# Recognizing a loop-rich surface on an NgoFVII family endonuclease

A protein surface that mixes lysines, aromatic rings and exposed backbone poses a problem of balance. A partner gains by covering the rings, but must replace the water it strips from the polar groups between them. Such a surface, built mostly from loops, was offered by the target in this case, an NgoFVII family restriction endonuclease from Gammaproteobacteria.

Target sequence, possibly a single domain of the enzyme: MNIRLAHNSKHGDHLALLASLIERSEESILCSGWIKPKGIQALRPAIEEALRRKAKISIISNKFHTKGNSAKTIAKWPNVTHLMATKNHRTIHSKIYYFQTGDSYSAVIGSANITQGGLSSSDELSVHIAGHLGDDIQKEIRGYLDEVQSYLRTQL

Starting minibinder, 81 residues: MMTIKEFINLPEIQKVAKNFSEEDVIWIAESVEYMSGPIPKDEEARKKHIRKFKKYALYWENDDLDEDFLDSDVDVDSYFN

Predicted starting complex, target first:
Amino acid sequence: MNIRLAHNSKHGDHLALLASLIERSEESILCSGWIKPKGIQALRPAIEEALRRKAKISIISNKFHTKGNSAKTIAKWPNVTHLMATKNHRTIHSKIYYFQTGDSYSAVIGSANITQGGLSSSDELSVHIAGHLGDDIQKEIRGYLDEVQSYLRTQL
Amino acid sequence: MMTIKEFINLPEIQKVAKNFSEEDVIWIAESVEYMSGPIPKDEEARKKHIRKFKKYALYWENDDLDEDFLDSDVDVDSYFN
């Protein structure tokens, strides 16, 4: 298991890190309560390339914190699962990005939303965890994301 | 209580609405109602909702603003003069 800090600077940012992980992964789960148009558009090339490779992509956000154009962009992608918290759910405030390929995983957990600020222009900090399926922390991260998705599928 | 349609037609909201599509104005108003509760018909009581609408409109229009802006004490009226 490897743990490193990630932050936005002129030499590297969350956009570059997340785009690279999306492009290399068989499964990506992008959880951000806030999504702005420039944020989702910046990730679009990586997401569309991954979908062309038949990667599995899930996006988790809040309905009232996902601008309509961003939600429409996401809805046009075939085979992307987009689950949004509504007024009947607790608000999603976590910023957690999970990636899996073979027996390996990466997770990026911190302050960065899918916005221009979160991905590049604001001072944002995350941990980047990389390791193997079966690591205790990997099971905790995957368990959390599975619980959130299950919770959001309850229609209330 | 005031409906979303009545709220978005208030003069103070219409000044901001010029910069947005009708769909976005409705969506922002719905977000304000979701976060702040039903919109009061009393003019003084609804100032909180109007201020929040202006702040969220700025936030959504300007990608450089992050979520900390929404919690700030910034005088949003200075942005619309």

All structures and binding outcomes described here were predicted by computation, and none was measured. Each candidate was made by swapping residues in the current lead, the best design up to that point. The starting design had no reliable placement on the target, so no contacts could be assigned to its residues.

## The binder's helices and acidic loop

The first candidate, Y34E/D63I/L65E/L70V, altered binder helix 3, helix 5 and the acidic loop that precedes helix 5. Its predicted affinity trailed that of the current lead. No dependable complex emerged to show why.

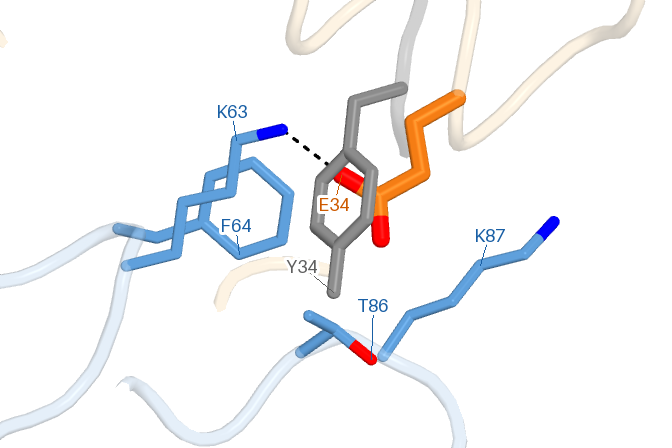
Y34E near target K63, F64, T86 and K87, with the old binder laid onto the new pose, the old side chain gray, the new one orange and target residues blue. Each close-up shows one of several predicted models, with close polar atoms joined by dashes; only those that persist from model to model count as bonds in the text.

N62W put a large indole in place of a small amide in the binder's loop. The prediction was a regression from the current lead, and the tryptophan had no identifiable partner.

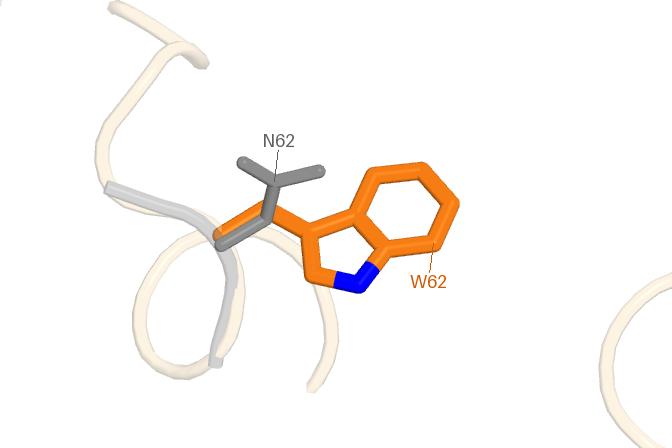
N62W, with no target residue close enough to draw.

W27Q/Y56F/Y59T/W60M exchanged aromatic residues in binder helices 3 and 4. Weaker binding was computed. The swaps removed much ring surface, but the placement was too uncertain to tie the loss to it.

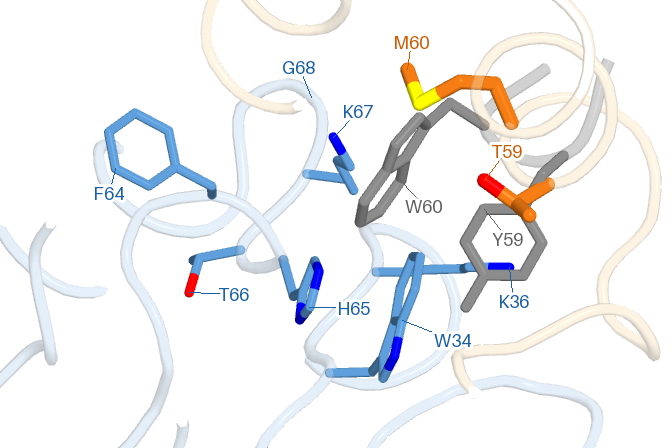
W60M and Y59T near target W34, K36, H65 and K67.

E23D/W27E shortened one acid in binder helix 3 and introduced another. The pair seemed to diminish predicted affinity. Extra negative charge here did not settle the binder on the lysine-rich surface.

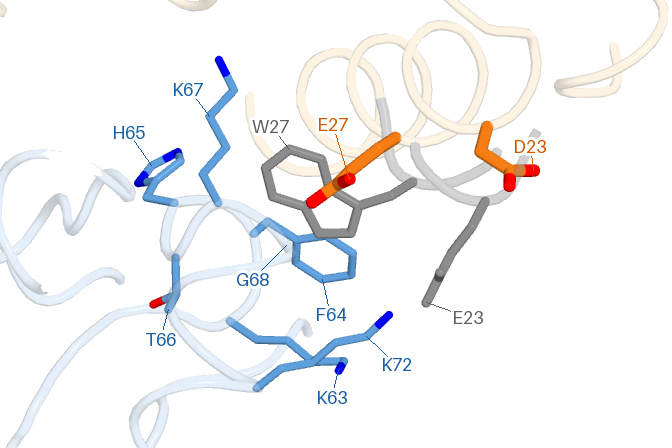
W27E and E23D beside target K63 through G68 and K72.

Y34R traded a phenol in the same helix for a long, positive side chain. In its presence, modelled binding appeared diminished, with no trustworthy contacts to explain it.

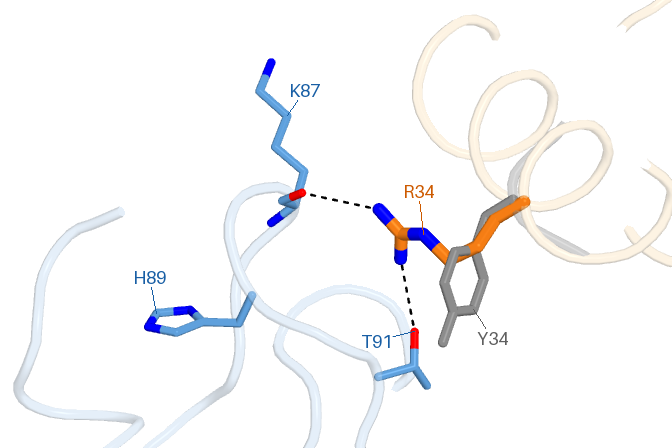
Y34R near target K87, H89 and T91, with the old binder laid onto the new pose.

Y34D/M35K/D63E/E67D placed opposite charges side by side in binder helix 3 and resized acids in the loop and helix 5. Its expected affinity fell short of the current lead's, and its position on the target remained unresolved.

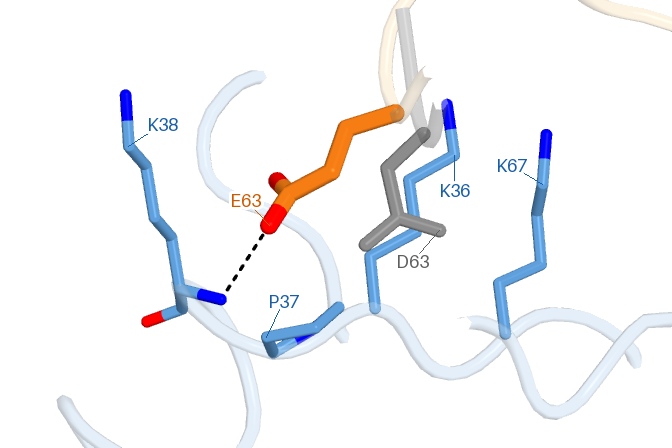
D63E near target K36, P37, K38 and K67, with the old binder laid onto the new pose.

W27Y/S36G/K52Q/D66E changed binder helices 3 and 4 and lengthened a loop acid. It was a predicted improvement and became the current lead, carrying all four swaps forward.

The complex now had a definite geometry. Binder Y27 lay against target F64, T66 and K67 and hydrogen-bonded to the backbone from K63 through K67. Binder E66 bonded to target T115 and the backbone of G117 and G118, despite the like charge of target E124 nearby. Binder G36 and Q52 made no lasting contact. Tyrosine's hydroxyl can both donate and accept hydrogen bonds, and glutamate reaches farther than aspartate, so both plausibly suited exposed backbone. None of the swaps, however, was tested alone.

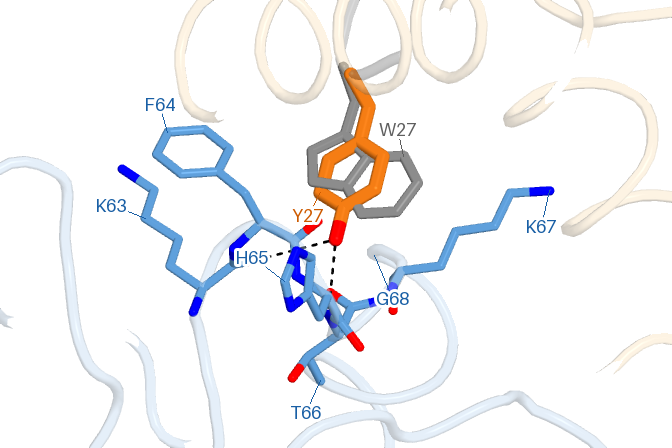
W27Y beside target K63 through G68.

## Side chains facing the target's backbone

E66Y replaced the binder glutamate that bonded to target T115, G117 and G118. Far weaker binding was computed, and the defined placement was lost. A bulky, neutral ring probably could not stand in for a compact carboxylate among these hydrogen-bonding groups.

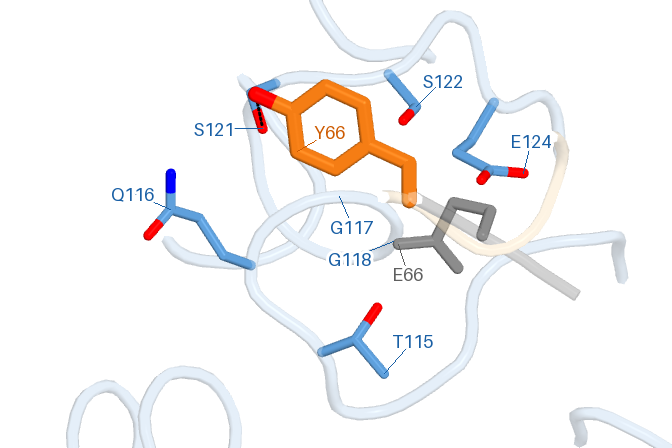
E66Y near target T115, G117, G118 and E124.

D24L/Y27Q/L65E/E66M changed both of the binder's new backbone contacts, along with D24, which formed a salt bridge with target K67, and L65, whose main chain bonded to target K36. The set seemed to diminish predicted affinity greatly. No reliable complex remained, perhaps because several polar anchors went at once.

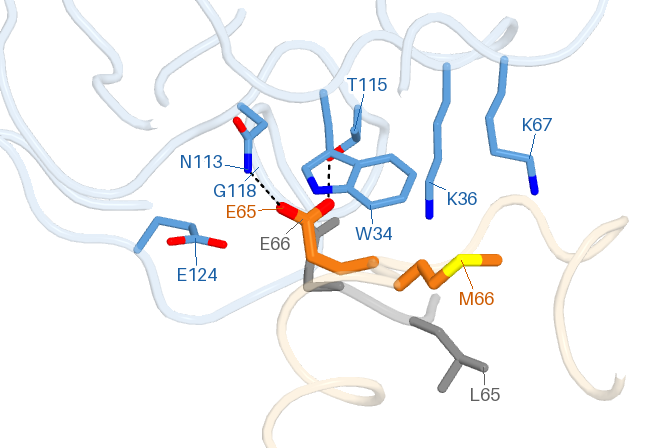
E66M and L65E near target W34, K36, T115 and E124.

S31F/Y34I/W60Y/D64H spanned the interface. Binder S31 had bonded to the backbone of target F64, while binder Y34 rested on target F64 and K87 and bonded to T91. Binder W60 had lain against target W34, K36, H65 and K67, and binder D64 had only grazed target Q116 and S121. With these swaps, modelled binding appeared greatly diminished and the geometry became uncertain. Crowding at position 31 or lost ring surface could have been responsible.

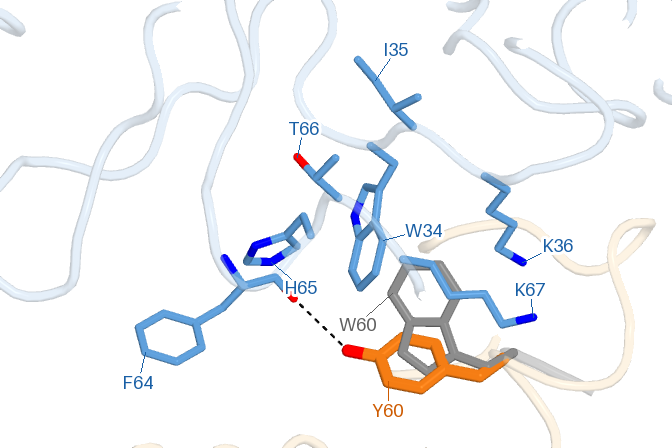
W60Y among target W34, K36, H65 and K67.

## Charged positions on the binder

Y27I/E30K/Y34F/E67R altered three binder residues that touched target F64, together with binder E67, which lay against target W34, bonded to H93 and N113, and formed a salt bridge with K95. Predicted affinity trailed far behind the current lead's, with no credible placement. Two charge reversals near a lysine-rich surface were a likely burden, though the loss of both tyrosine hydroxyls may also have mattered.

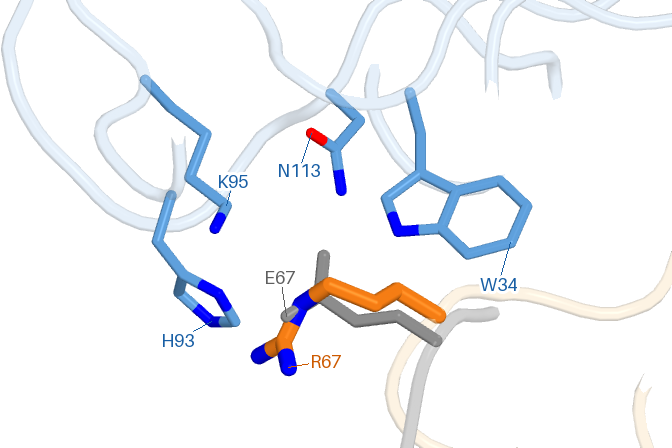
E67R near target W34, H93, K95 and N113.

A45K changed an alanine in binder helix 4 that had no persistent target contact. The prediction showed essentially no change, and the swap was not kept at this stage. The lysine likewise found no steady partner, which probably explained the indifference.

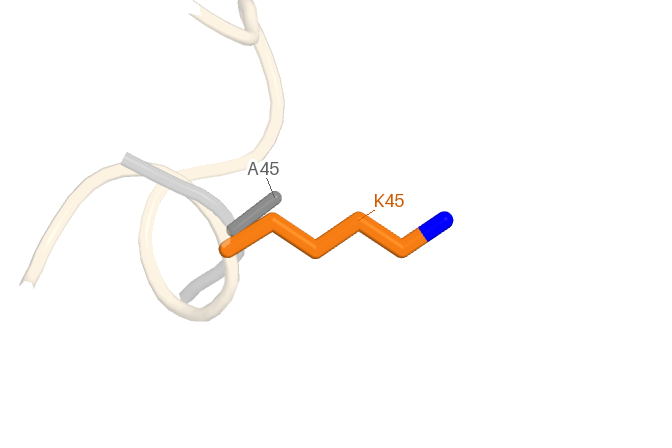
A45K, with no target residue close enough to draw.

D63S removed the binder carboxylate that formed a salt bridge with target K38. Computed binding was far weaker, and the complex lost its definition. Serine is polar but uncharged, so this lone swap suggested that the ion pair helped hold the loop on the target.

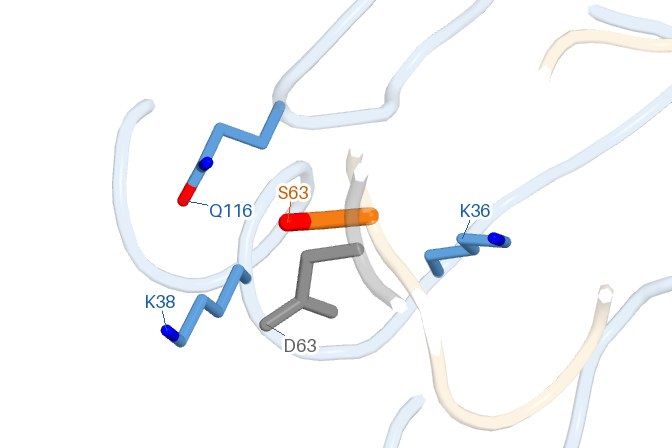
D63S near target K36, K38 and Q116, with the variant laid onto the earlier design's pose.

D24E/E30Y lengthened the binder acid paired with target K67 and replaced the one resting on target F64. Together they seemed to diminish expected affinity sharply, leaving no dependable contacts. A misaligned salt bridge, the added ring or the lost charge could each have contributed.

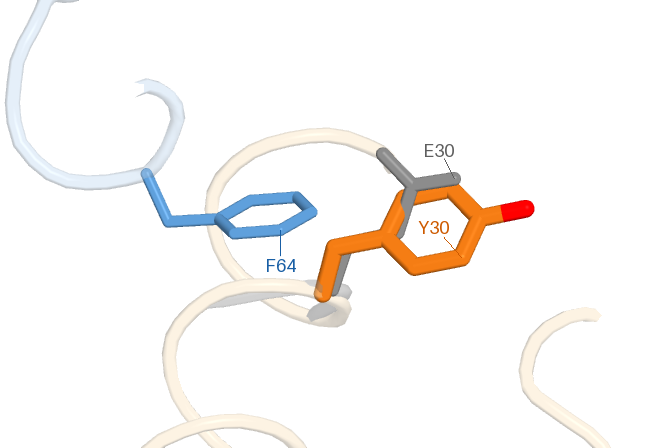
E30Y near target F64, with the variant laid onto the earlier design's pose.

E67D took one methylene from the binder glutamate that met target W34, H93, K95 and N113. In its presence, predicted binding appeared greatly diminished, and the placement became unreliable. Since the charge was unchanged, the likely requirement was enough reach to bring the carboxylate to its partners.

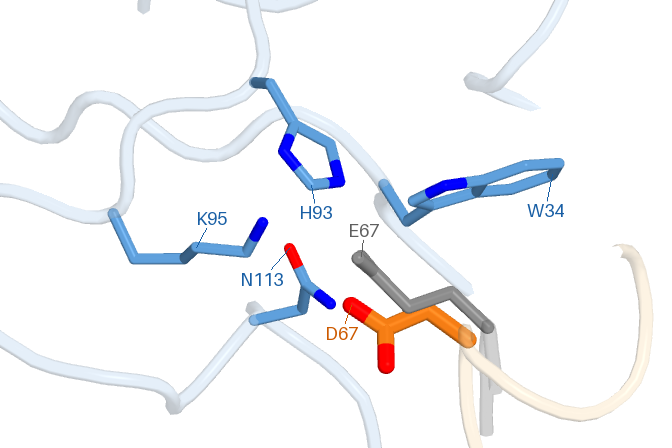
E67D near target W34, H93, K95 and N113, with the variant laid onto the earlier design's pose.

## Around target W34, K36 and K38

A45K/Y59L combined the noncontacting swap with a change to binder Y59, which lay against target W34 and K36 and bonded to K36 through its main chain. Its predicted affinity far exceeded that of the current lead, and both swaps were carried forward.

Binder L59 kept the same contacts. Elsewhere, binder Y34 gained a hydrogen bond to target N62, and binder Y34 and M35 settled against target H65, while binder D24 lost its close packing with target K67. Because A45K alone had been neutral, Y59L was the probable source of the gain. The smaller leucine may have kept the nonpolar contact while letting the helices seat differently.

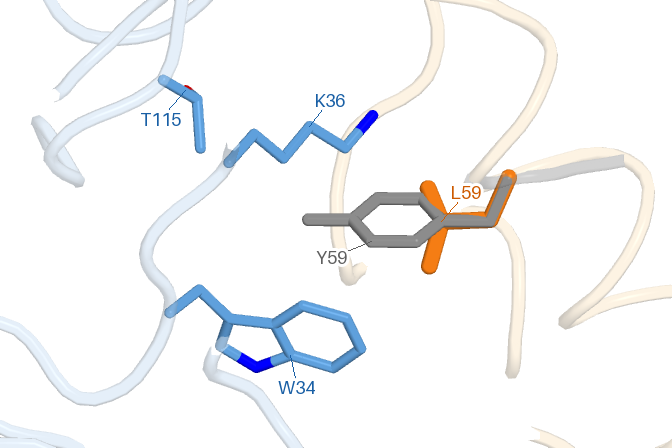
Y59L near target W34, K36 and T115.

L65I moved the side-chain branch of a binder loop residue whose main chain bonded to target K36. It was a predicted improvement and became the current lead. That bond persisted, binder D64 gained a hydrogen bond to target Q116, and binder D24 closed on target K67 again, while binder Y34 gave up its contacts with target N62 and H65. The local contacts did not explain the gain, although β-branching may have favored a useful loop shape.

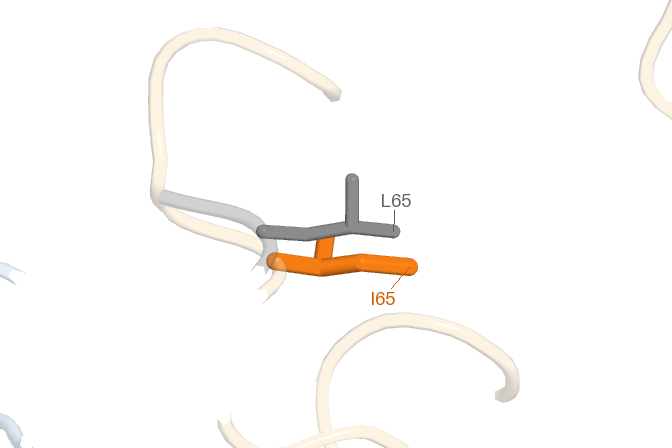
L65I, with no target residue close enough to draw.

D63Q/D64S neutralized adjacent binder acids, the first paired with target K38 and touching Q116, the second hydrogen-bonded to Q116. Far weaker binding was computed, without a reliable complex. This agreed with D63S in suggesting a need for negative charge opposite K38, though the share due to D64S was unknown.

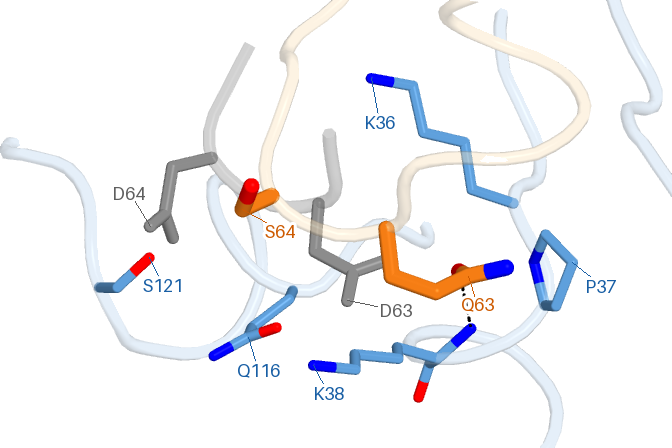
D63Q and D64S near target K36, K38, Q116 and S121.

## The interface as a whole

The best design carried W27Y/S36G/A45K/K52Q/Y59L/L65I/D66E. It was predicted to bind far better than the starting design, through a confidently modelled interface.

Final sequence: MMTIKEFINLPEIQKVAKNFSEEDVIYIAESVEYMGGPIPKDEEKRKKHIRQFKKYALLWENDDIEEDFLDSDVDVDSYFN

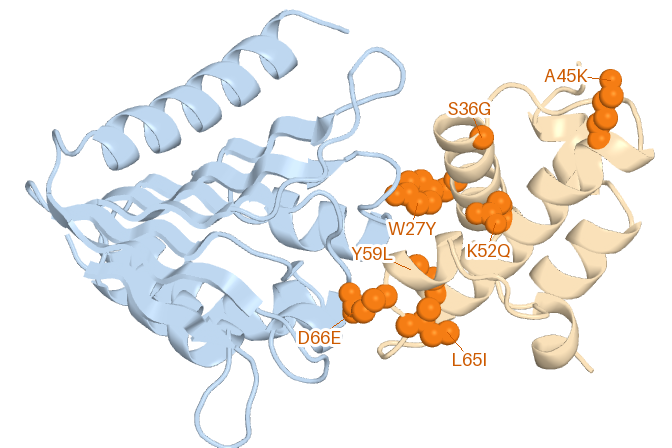
The final complex, with the target pale blue, the binder pale orange and side chains that differ from the start as orange spheres.

The predictions favored a binder that covered the target's rings and met the neighboring polar groups with well-placed acids. On binder helix 3, this meant tyrosines at 27 and 34, combining contact on target F64 with hydrogen bonds, and a small polar serine at 31. On helix 4, Y56 and W60 covered target W34 and H65, and leucine appeared preferable to tyrosine at 59. Isoleucine was favored over leucine at loop position 65. Support for the binder's individual aromatic residues came only from modelled contacts and combined swaps.

Single swaps gave firmer support to the binder's acids: aspartate at 63 opposite target K38, glutamate at 66 beside target T115 and G117, and glutamate at 67 reaching target H93, K95 and N113. Binder D24 added a salt bridge to target K67. The predictions disfavored neutralizing positions 63 or 66, shortening the acid at 67, and replacing several of these anchoring side chains at once.